Interviewer: The chemical problem at this site is to cover exposed hydrophobic side chains while also satisfying the serines, charges and backbone groups around them. The target is a surface antigen from Intrasporangiaceae, possibly a single domain of it, and the design is a 73-residue minibinder.

The target sequence: MCRGLGLGSSASAVCSAVRSLFGPLSIGGYRAGDSGDHGAGKAADIMVDNFAEGDAIAAFVMAHAGELNVKYVIWKQRIWHPGGGWKAMADRGSPTQNHYDHVHVSVN

The starting binder: DIFFELFKVFLSFDRKKKITVDELDDMADELGKFRRAVEKLKKKGGSKKEIQKEFKKYMKKIRKLLKKKGLKM

In silico complex, binder last:
């Protein structure tokens, strides 16, 4: 369930959509003290067990970015904004920080 | 994809304030159960009629939930 993750309306809808179509999944949401979208309830971290799962979830979120109010997606050390392509990100020092074990979705 | 099309109906109700975010999540949970039931039937060689029966069962459930809110699909 997506309730209890501290998500605002749009991020909760992303969580609900992804869980219904790919789940059950472990999803992280609100992070107290975070100055970014997690601290505002505007981000969901969708934990995945393998690259194929993450690829499918990222593709789904990207394909429906308008309906889901998506600002950007981060997956496999790349960031995607609606209307653009994937752009490489700097190495942050770990597989988790580089988003190899989860798909990050931020909403507007 | 039929499952996301159904989800979009629920999302529309949420955006119009006809249901809450928590109610959207409840509808999505039932949609996930329906999707897994259909996938299970397909793995076992289930017919189109068996899949249609699952869809009717799911829609009956959803129509009950929406009726509590005065809504229809």
């Amino acid at each position: 369930m997506c309730r209890g993750l501290g998500l605002g309306s749009s991020a909760s809808a992303v969580c609900s959509a992804v869980r219904s179509l790919f789940g059950p999944l472990s999803i992280g949401g609100y992070r107290a003290g975070d100055s970014g979208d997690h601290g505002a309830g505007k981000a969901a971290d969708i934990m995945v067990d393998n690259f194929a799962e993450g690829d499918a979830i990222a593709a789904f979120v990207m394909a429906h970015a308008g309906e889901l109010n998506v600002k950007y997606v981060i997956w496999k050390q790349r960031i995607w904004h609606p209307g653009g392509g994937w752009k490489a990100m700097a190495d942050r020092g770990s597989p988790t920080q580089n988003h190899y074990d989860h798909v990050h979705v931020s909403v507007n | 994809d039929i499952f996301f099309e159904l989800f979009k109906v629920f999302l529309s109700f949420d955006r119009k304030k006809k249901i809450t975010v928590d109610e959207l999540d409840d509808m999505a949970d039932e949609l996930g159960k329906f999707r897994r039931a259909v996938e299970k039937l397909k793995k076992k060689g289930g017919s189109k009629k068996e899949i249609q029966k699952e869809f009717k069962k799911y829609m009956k459930k959803i129509r009950k939930l929406l009726k509590k809110k005065g809504l229809k699909m």

How do they meet?

Designer: Every structure and binding outcome here is a computed prediction rather than a measurement. On binder helix 1, Phe3, Phe4 and Phe7 cover target Ser16, Ala17, Leu21, Phe60 and His64, while Lys8 and Arg15 reach target Glu67. Binder helix 2 sets acidic residues beside the target's N-terminus, and Arg35 against the target backbone around Leu21. The best design so far serves as the template for each round.

Interviewer: What happens on changing binder aspartate 25 to leucine?

Designer: Predicted binding is much weaker. In helix 2, Asp25 rests against target Met1 and Cys2 and hydrogen-bonds to Ser16 and the Cys2 backbone. With leucine, the binder has no reliable placement. Leucine is similar in size but its side chain cannot hydrogen-bond, which probably explains the loss.

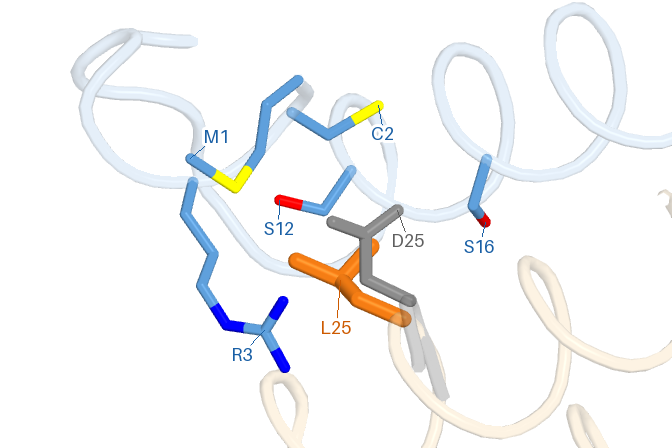
Aspartate 25 to leucine, with the old side chain gray, the new one orange, and target residues including Cys2, Arg3 and Ser16 blue. Each close-up shows one of several predicted models, with close polar atoms joined by dashes; some don't hold up in repeat predictions, and the text doesn't count them.

Interviewer: And phenylalanine 7 to serine, in helix 1?

Designer: That makes predicted binding much weaker. The ring lies on target Ser16 and Ala17, and the serine variant finds no convincing pose. A small polar group presumably leaves that surface poorly covered.

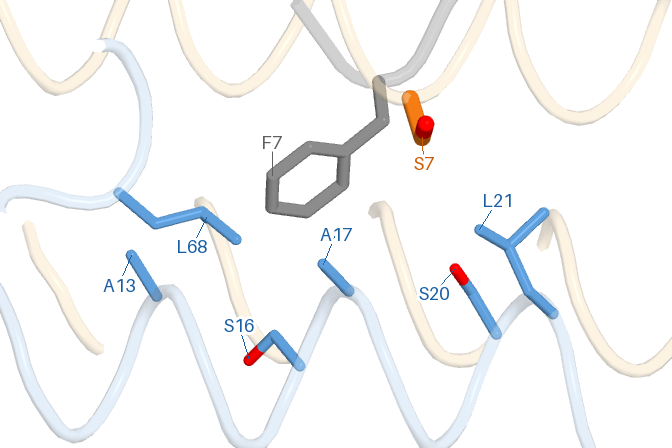
Phenylalanine 7 to serine, near target Ser16, Ala17 and Leu21.

Interviewer: What about leucine 11 to serine, aspartate 25 to isoleucine and aspartate 29 to methionine together?

Designer: Predicted binding is far weaker, and the pose is uncertain. In the template, Leu11 grazes target Ala13 and Glu67, and Asp29 lies against target Met1. Losing the Asp25 hydrogen bonds could be enough, judging by the first round, but the effects cannot be separated.

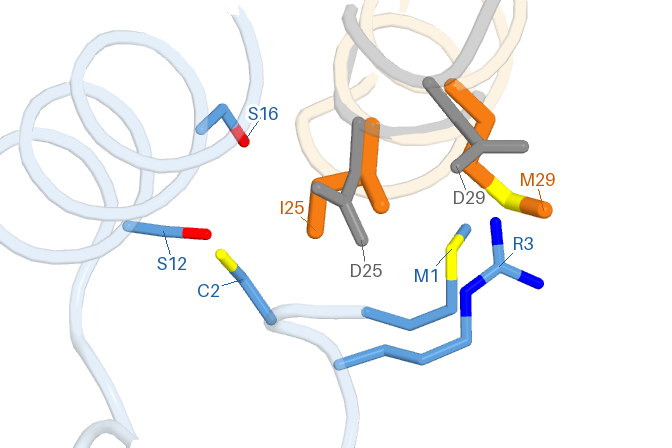
Aspartate 25 to isoleucine and aspartate 29 to methionine, overlaid on the template's pose near target Met1, Cys2 and Ser16.

Interviewer: How does alanine 28 to histidine fare?

Designer: Much weaker binding is predicted. This helix 2 alanine sits on target Ser16. Histidine hydrogen-bonds to that serine and also reaches target Ala17 and Ser20. However, binder Phe7 shifts toward target Leu21, Phe60 and His64, binder Phe3 leaves Leu21, and binder Lys8 loses its salt bridge to target Glu67. The ring seems too bulky to fit without disturbing helix 1.

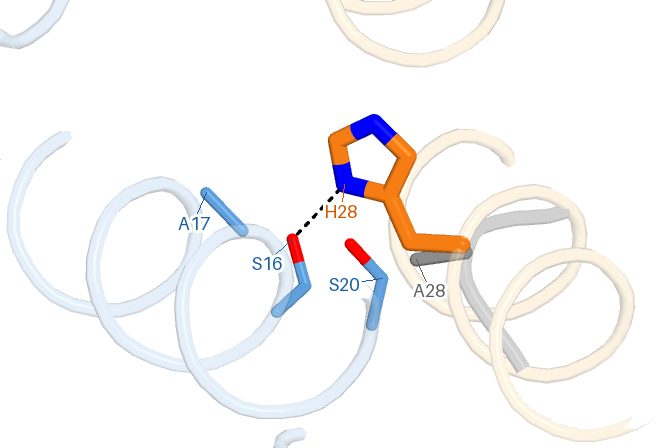
Alanine 28 to histidine, beside target Ser16, Ala17 and Ser20.

Interviewer: And arginine 15 to lysine?

Designer: Predicted binding is essentially unchanged, and the template keeps arginine. Both long, positive side chains hydrogen-bond from helix 1 to the backbone of target Glu67, so either appears able to do the job.

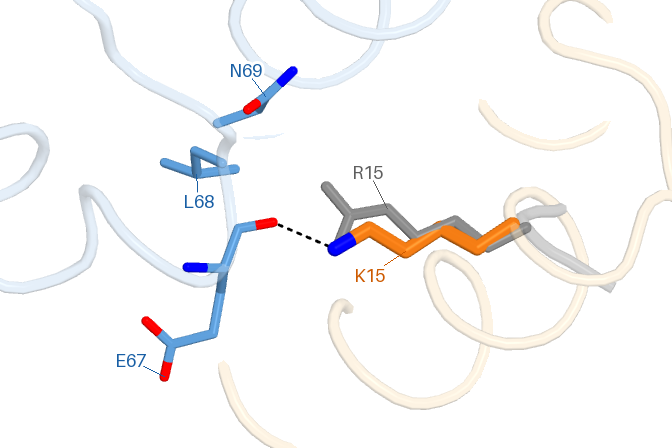
Arginine 15 to lysine, near target Glu67, Leu68 and Asn69.

Interviewer: Suppose phenylalanine 7 to serine comes with alanine 28 to asparagine and arginine 35 to histidine.

Designer: Predicted binding is weaker. Ser7 hardly reaches the target. Arg35 hydrogen-bonds to the backbone of target Ser20, Leu21 and Gly23, whereas histidine keeps only the bond to Leu21. Asn28 gains a hydrogen bond to target Ser16, and binder Leu11 settles onto target Ala17, Glu67 and Leu68. Those gains may be why the loss is milder than with Ser7 alone.

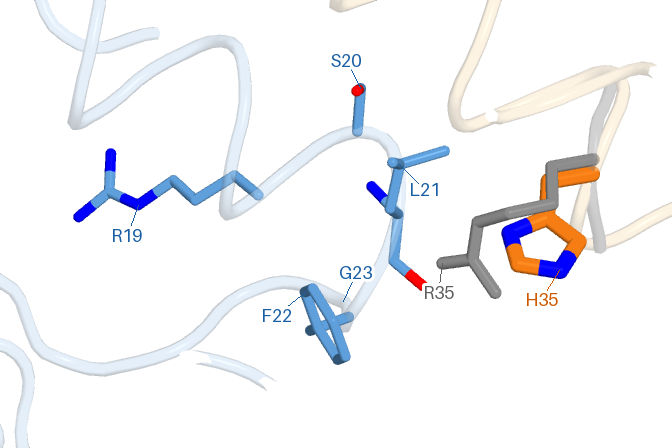
Arginine 35 to histidine, beside target Ser20, Leu21 and Gly23.

Interviewer: What of phenylalanine 4 to asparagine with phenylalanine 7 to tryptophan?

Designer: The pair gives much weaker predicted binding. Phe4 covers target Leu21, Phe60 and His64, which asparagine only skims. Trp7 retains target Ser16 and Ala17 and adds Leu21, while binder Phe3 loses its contact there. Lost hydrophobic cover at position 4 is a plausible cause, though tryptophan's bulk may contribute.

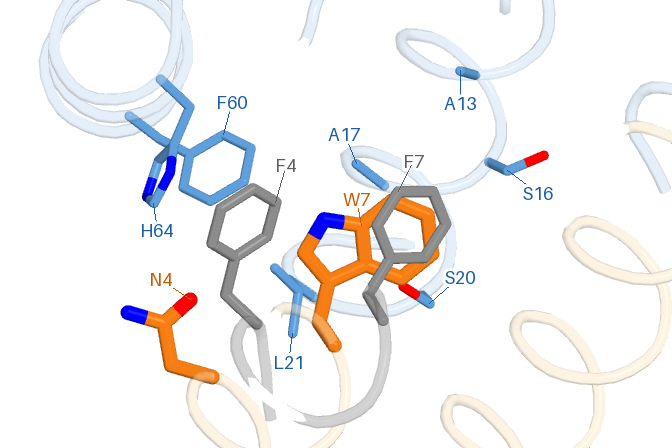
Phenylalanine 4 to asparagine and phenylalanine 7 to tryptophan, near target Ala17, Leu21, Phe60 and His64.

Interviewer: And phenylalanine 7 to isoleucine with tyrosine 58 to phenylalanine?

Designer: Predicted binding is stronger, and both changes enter the template. Ile7 keeps target Ala17 and trades Ser16 for Leu21. Binder Leu11 now meets target Ala17 and Leu68, and Lys8 meets target His64, although binder Phe3 and Phe4 give up contacts. A compact hydrophobic side chain may let helix 1 seat better. Position 58, in helix 3, has no lasting target contact either way, but neither change is tested alone.

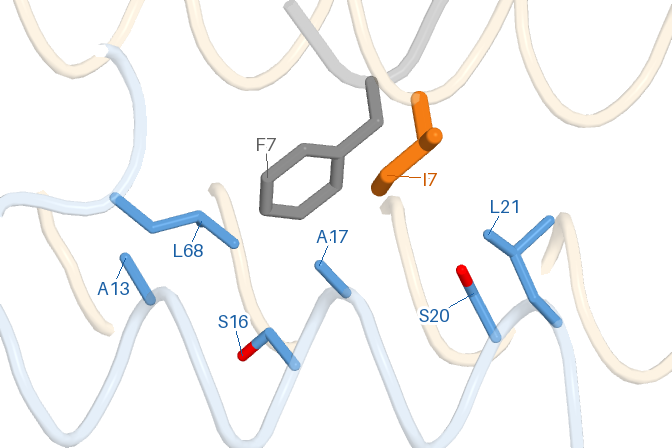
Phenylalanine 7 to isoleucine, near target Ser16, Ala17 and Leu21.

Interviewer: What follows from aspartate 25 to glycine, leucine 31 to lysine and arginine 35 to lysine?

Designer: Far weaker predicted binding, with no dependable pose. In this template Asp25 also engages target Arg3, through a salt bridge and a backbone hydrogen bond, and Leu31 lies on target Ser20. Glycine removes the carboxylate, and lysine may not reproduce the backbone bonds of Arg35, so helix 2 probably loses its hold at both ends of the site.

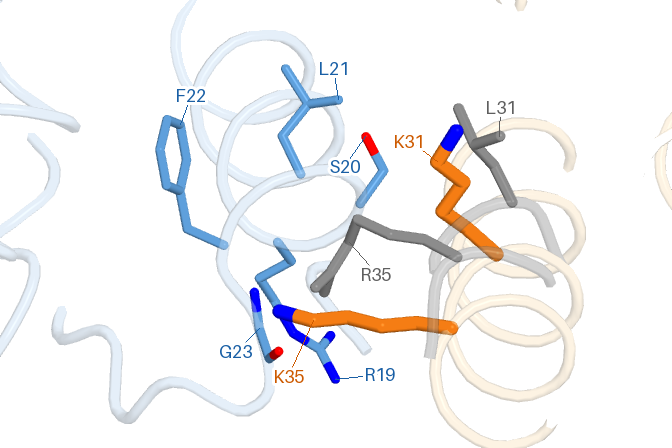
Arginine 35 to lysine and leucine 31 to lysine, overlaid on the template's pose near target Ser20, Leu21 and Gly23.

Interviewer: How about aspartate 14 to phenylalanine?

Designer: Binding is predicted to be stronger, so Phe14 joins the template. The helix 1 aspartate only brushes target Ala13, while the ring rests against it, and an alanine methyl group likely suits a nonpolar neighbour better than a charged one. Binder Phe4 and Ile7 also gain target Phe60, although helix 2 sheds some packing on target Ser16 and Phe22.

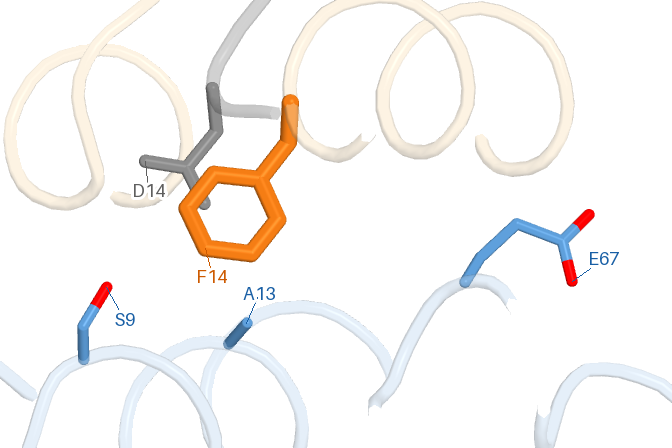
Aspartate 14 to phenylalanine, with target Ser9, Ala13 and Glu67.

Interviewer: And phenylalanine 4 to tryptophan?

Designer: Predicted binding becomes weaker. Phe4 nestles against target Leu21, Phe22 and Phe60. Tryptophan keeps Phe60 but moves to target Ala63 and His64, hydrogen-bonding to the histidine. That bond apparently does not repay the lost hydrophobic packing.

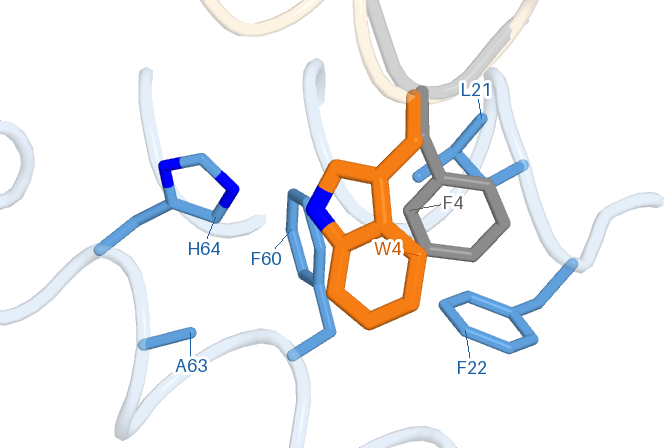
Phenylalanine 4 to tryptophan, among target Leu21, Phe22, Phe60, Ala63 and His64.

Interviewer: Take alanine 28 to leucine, aspartate 29 to glutamate and arginine 36 to tyrosine.

Designer: Together they leave predicted binding much weaker. Leu28 extends from target Ser16 onto Ala17, which binder Ile7 and Leu11 both lose. Glu29 still touches target Met1, and Tyr36 drops the arginine's faint contact with target Gly23 and Pro24. Crowding at position 28 would fit the histidine result, though it is not isolated here.

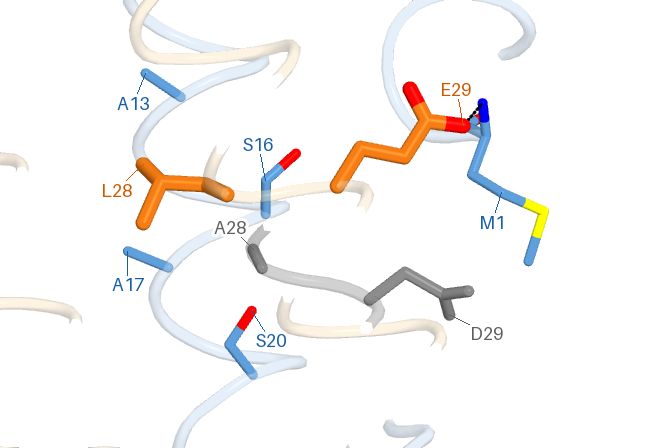
Alanine 28 to leucine and aspartate 29 to glutamate, near target Met1, Ser16 and Ala17.

Interviewer: What about leucine 11 to methionine, aspartate 26 to tryptophan and arginine 36 to isoleucine?

Designer: Predicted binding is much weaker. Met11 keeps leucine's contacts with target His64, Glu67 and Leu68 but misses Ala17. The salt bridge from Asp26 to target Arg3 disappears, and neither Trp26 nor Ile36 holds the target. Binder Asp22 forms a salt bridge to Arg3 instead, while losing its backbone bond there. Both packing and polar losses may matter.

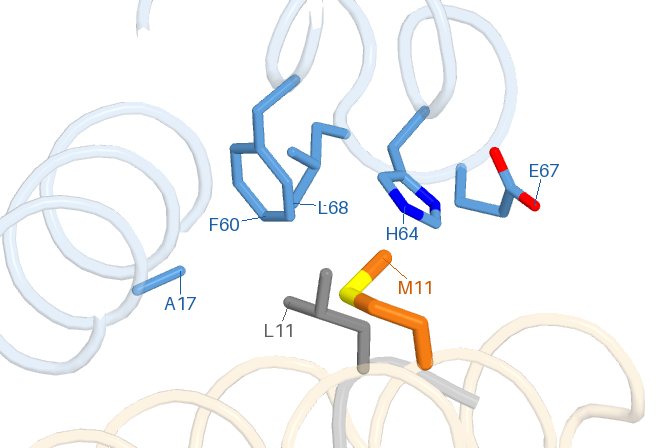
Leucine 11 to methionine, near target Ala17, His64, Glu67 and Leu68.

Interviewer: And arginine 35 to glutamate alone?

Designer: The prediction is far weaker binding. Glutamate still touches target Leu21, but the backbone bonds to Ser20, Leu21 and Gly23 vanish. Arginine can donate hydrogen bonds to carbonyls at the end of a target helix and glutamate cannot, which likely accounts for the result. Binder Asp25 also loses its bonds to target Arg3.

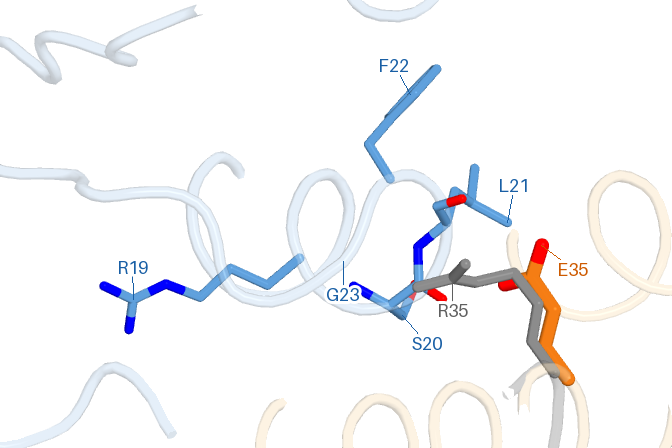
Arginine 35 to glutamate, beside target Ser20, Leu21 and Gly23.

Interviewer: What do lysine 8 to glycine, aspartate 25 to proline and arginine 36 to threonine do?

Designer: They make predicted binding much weaker, and the binder docks differently. Lys8's contact with target His64 and the whole Asp25 network are gone, and none of the new residues keeps hold of the target. Glycine and proline may also destabilize their helices.

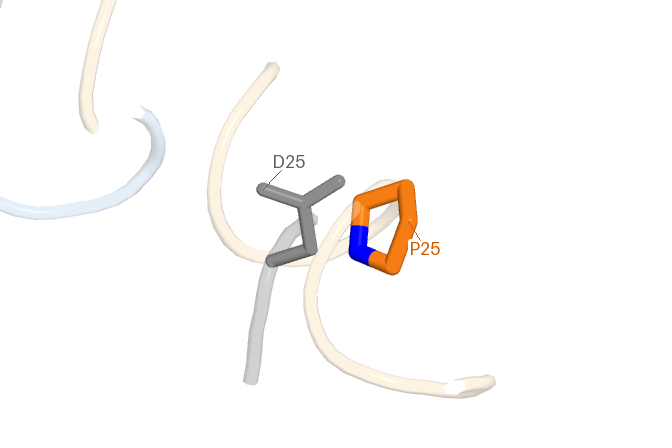
Aspartate 25 to proline, with the old binder overlaid on the new pose and no target residue near enough to draw.

Interviewer: And aspartate 26 to arginine, leucine 31 to phenylalanine and arginine 35 to glycine?

Designer: Much weaker binding is predicted. Arg26 puts a positive charge near target Arg3 in place of a salt bridge, and Gly35 loses the arginine's contacts. Phe31 lies on target Ser20 as leucine does, so repulsion and missing hydrogen bonds are the likelier causes.

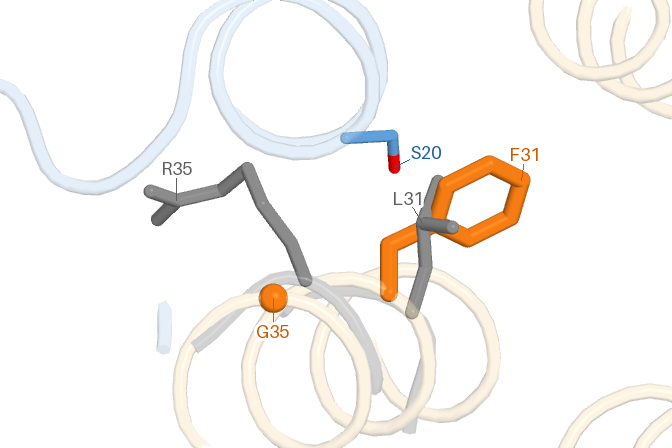
Arginine 35 to glycine and leucine 31 to phenylalanine near target Ser20, with the old binder overlaid on the new pose.

Interviewer: What about valine 21 to alanine, arginine 63 to asparagine and leucine 65 to methionine?

Designer: Predicted binding is stronger, and the template takes all three. In helix 2, Val21 touches target Ser9 and Ser12, while alanine keeps only Ser9. Binder Arg15 gains packing on target Gly66, and Asp25 on target Ser16. Positions 63 and 65, in helix 3, make no stable target contact before or after. The smaller residue may allow a closer fit, but the contacts do not establish the cause.

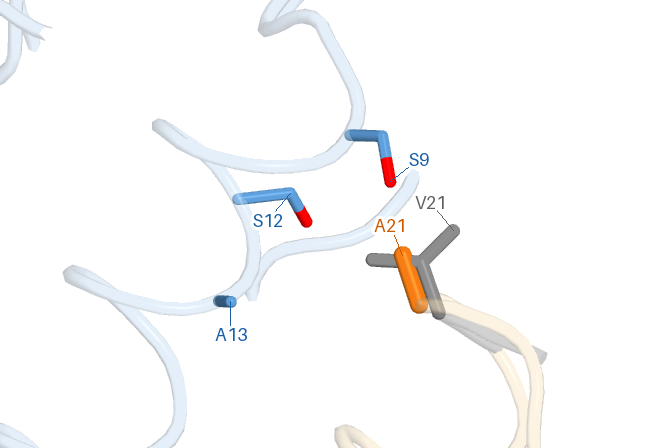
Valine 21 to alanine, near target Ser9, Ser12 and Ala13.

Interviewer: And phenylalanine 4 to methionine, leucine 11 to tyrosine and leucine 24 to proline?

Designer: Predicted binding is far weaker, with no trustworthy pose. In the template, Phe4 covers target Leu21, Phe22 and Phe60, Leu11 fits against target Ala17 and Leu68, and Leu24 rests on target Ala13. Methionine may cover less, tyrosine may crowd, and proline may bend helix 2; their shares are unknown.

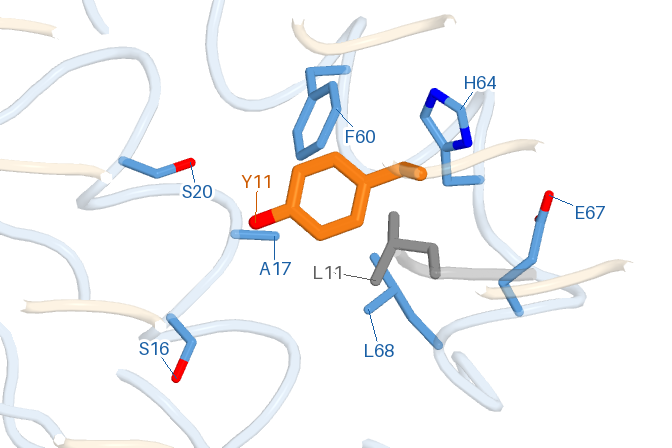
Leucine 11 to tyrosine, overlaid on the template's pose near target Ala17, His64, Glu67 and Leu68.

Interviewer: Which design comes out best?

Designer: The one carrying Ile7, Phe14, Ala21, Phe58, Asn63 and Met65. Its predicted binding is much stronger than the starting binder's, and its interface is modelled with confidence.

Its sequence: DIFFELIKVFLSFFRKKKITADELDDMADELGKFRRAVEKLKKKGGSKKEIQKEFKKFMKKINKMLKKKGLKM

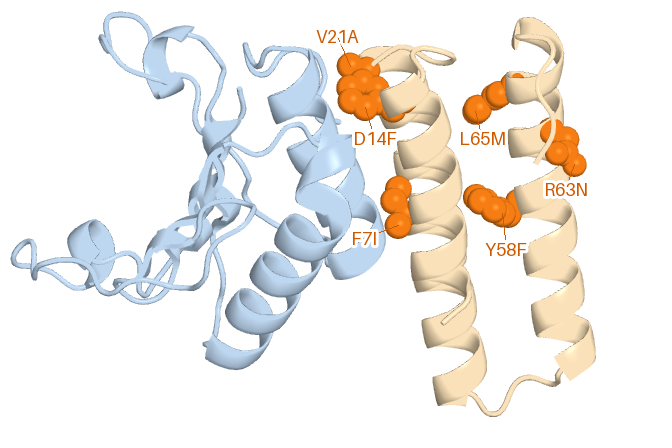
The whole final complex, with the target pale blue, the binder pale orange and side chains that differ from the start as orange spheres.

Interviewer: So what does this target want from a binder?

Designer: On helix 1, the predictions favor well-fitted hydrophobic side chains: Phe4 on target Leu21, Phe22 and Phe60, Ile7 and Leu11 around target Ala17, and Phe14 on target Ala13. Binder position 15 accepts arginine or lysine.

On helix 2, they favor polar anchors with a small residue between them. Asp25 bonds to target Cys2, Arg3 and Ser16, Ala28 sits close over that serine, and Arg35 bonds to the target backbone at Ser20, Leu21 and Gly23. Binder Asp26 and Ala21 also look suitable, though that evidence comes from combined changes.

The predictions disfavor small polar residues at binder positions 4 and 7, tryptophan at 4, bulk at 28, and removal of Asp25 or Arg35. Positive charge beside target Arg3 and proline within helix 2 are probably best avoided too.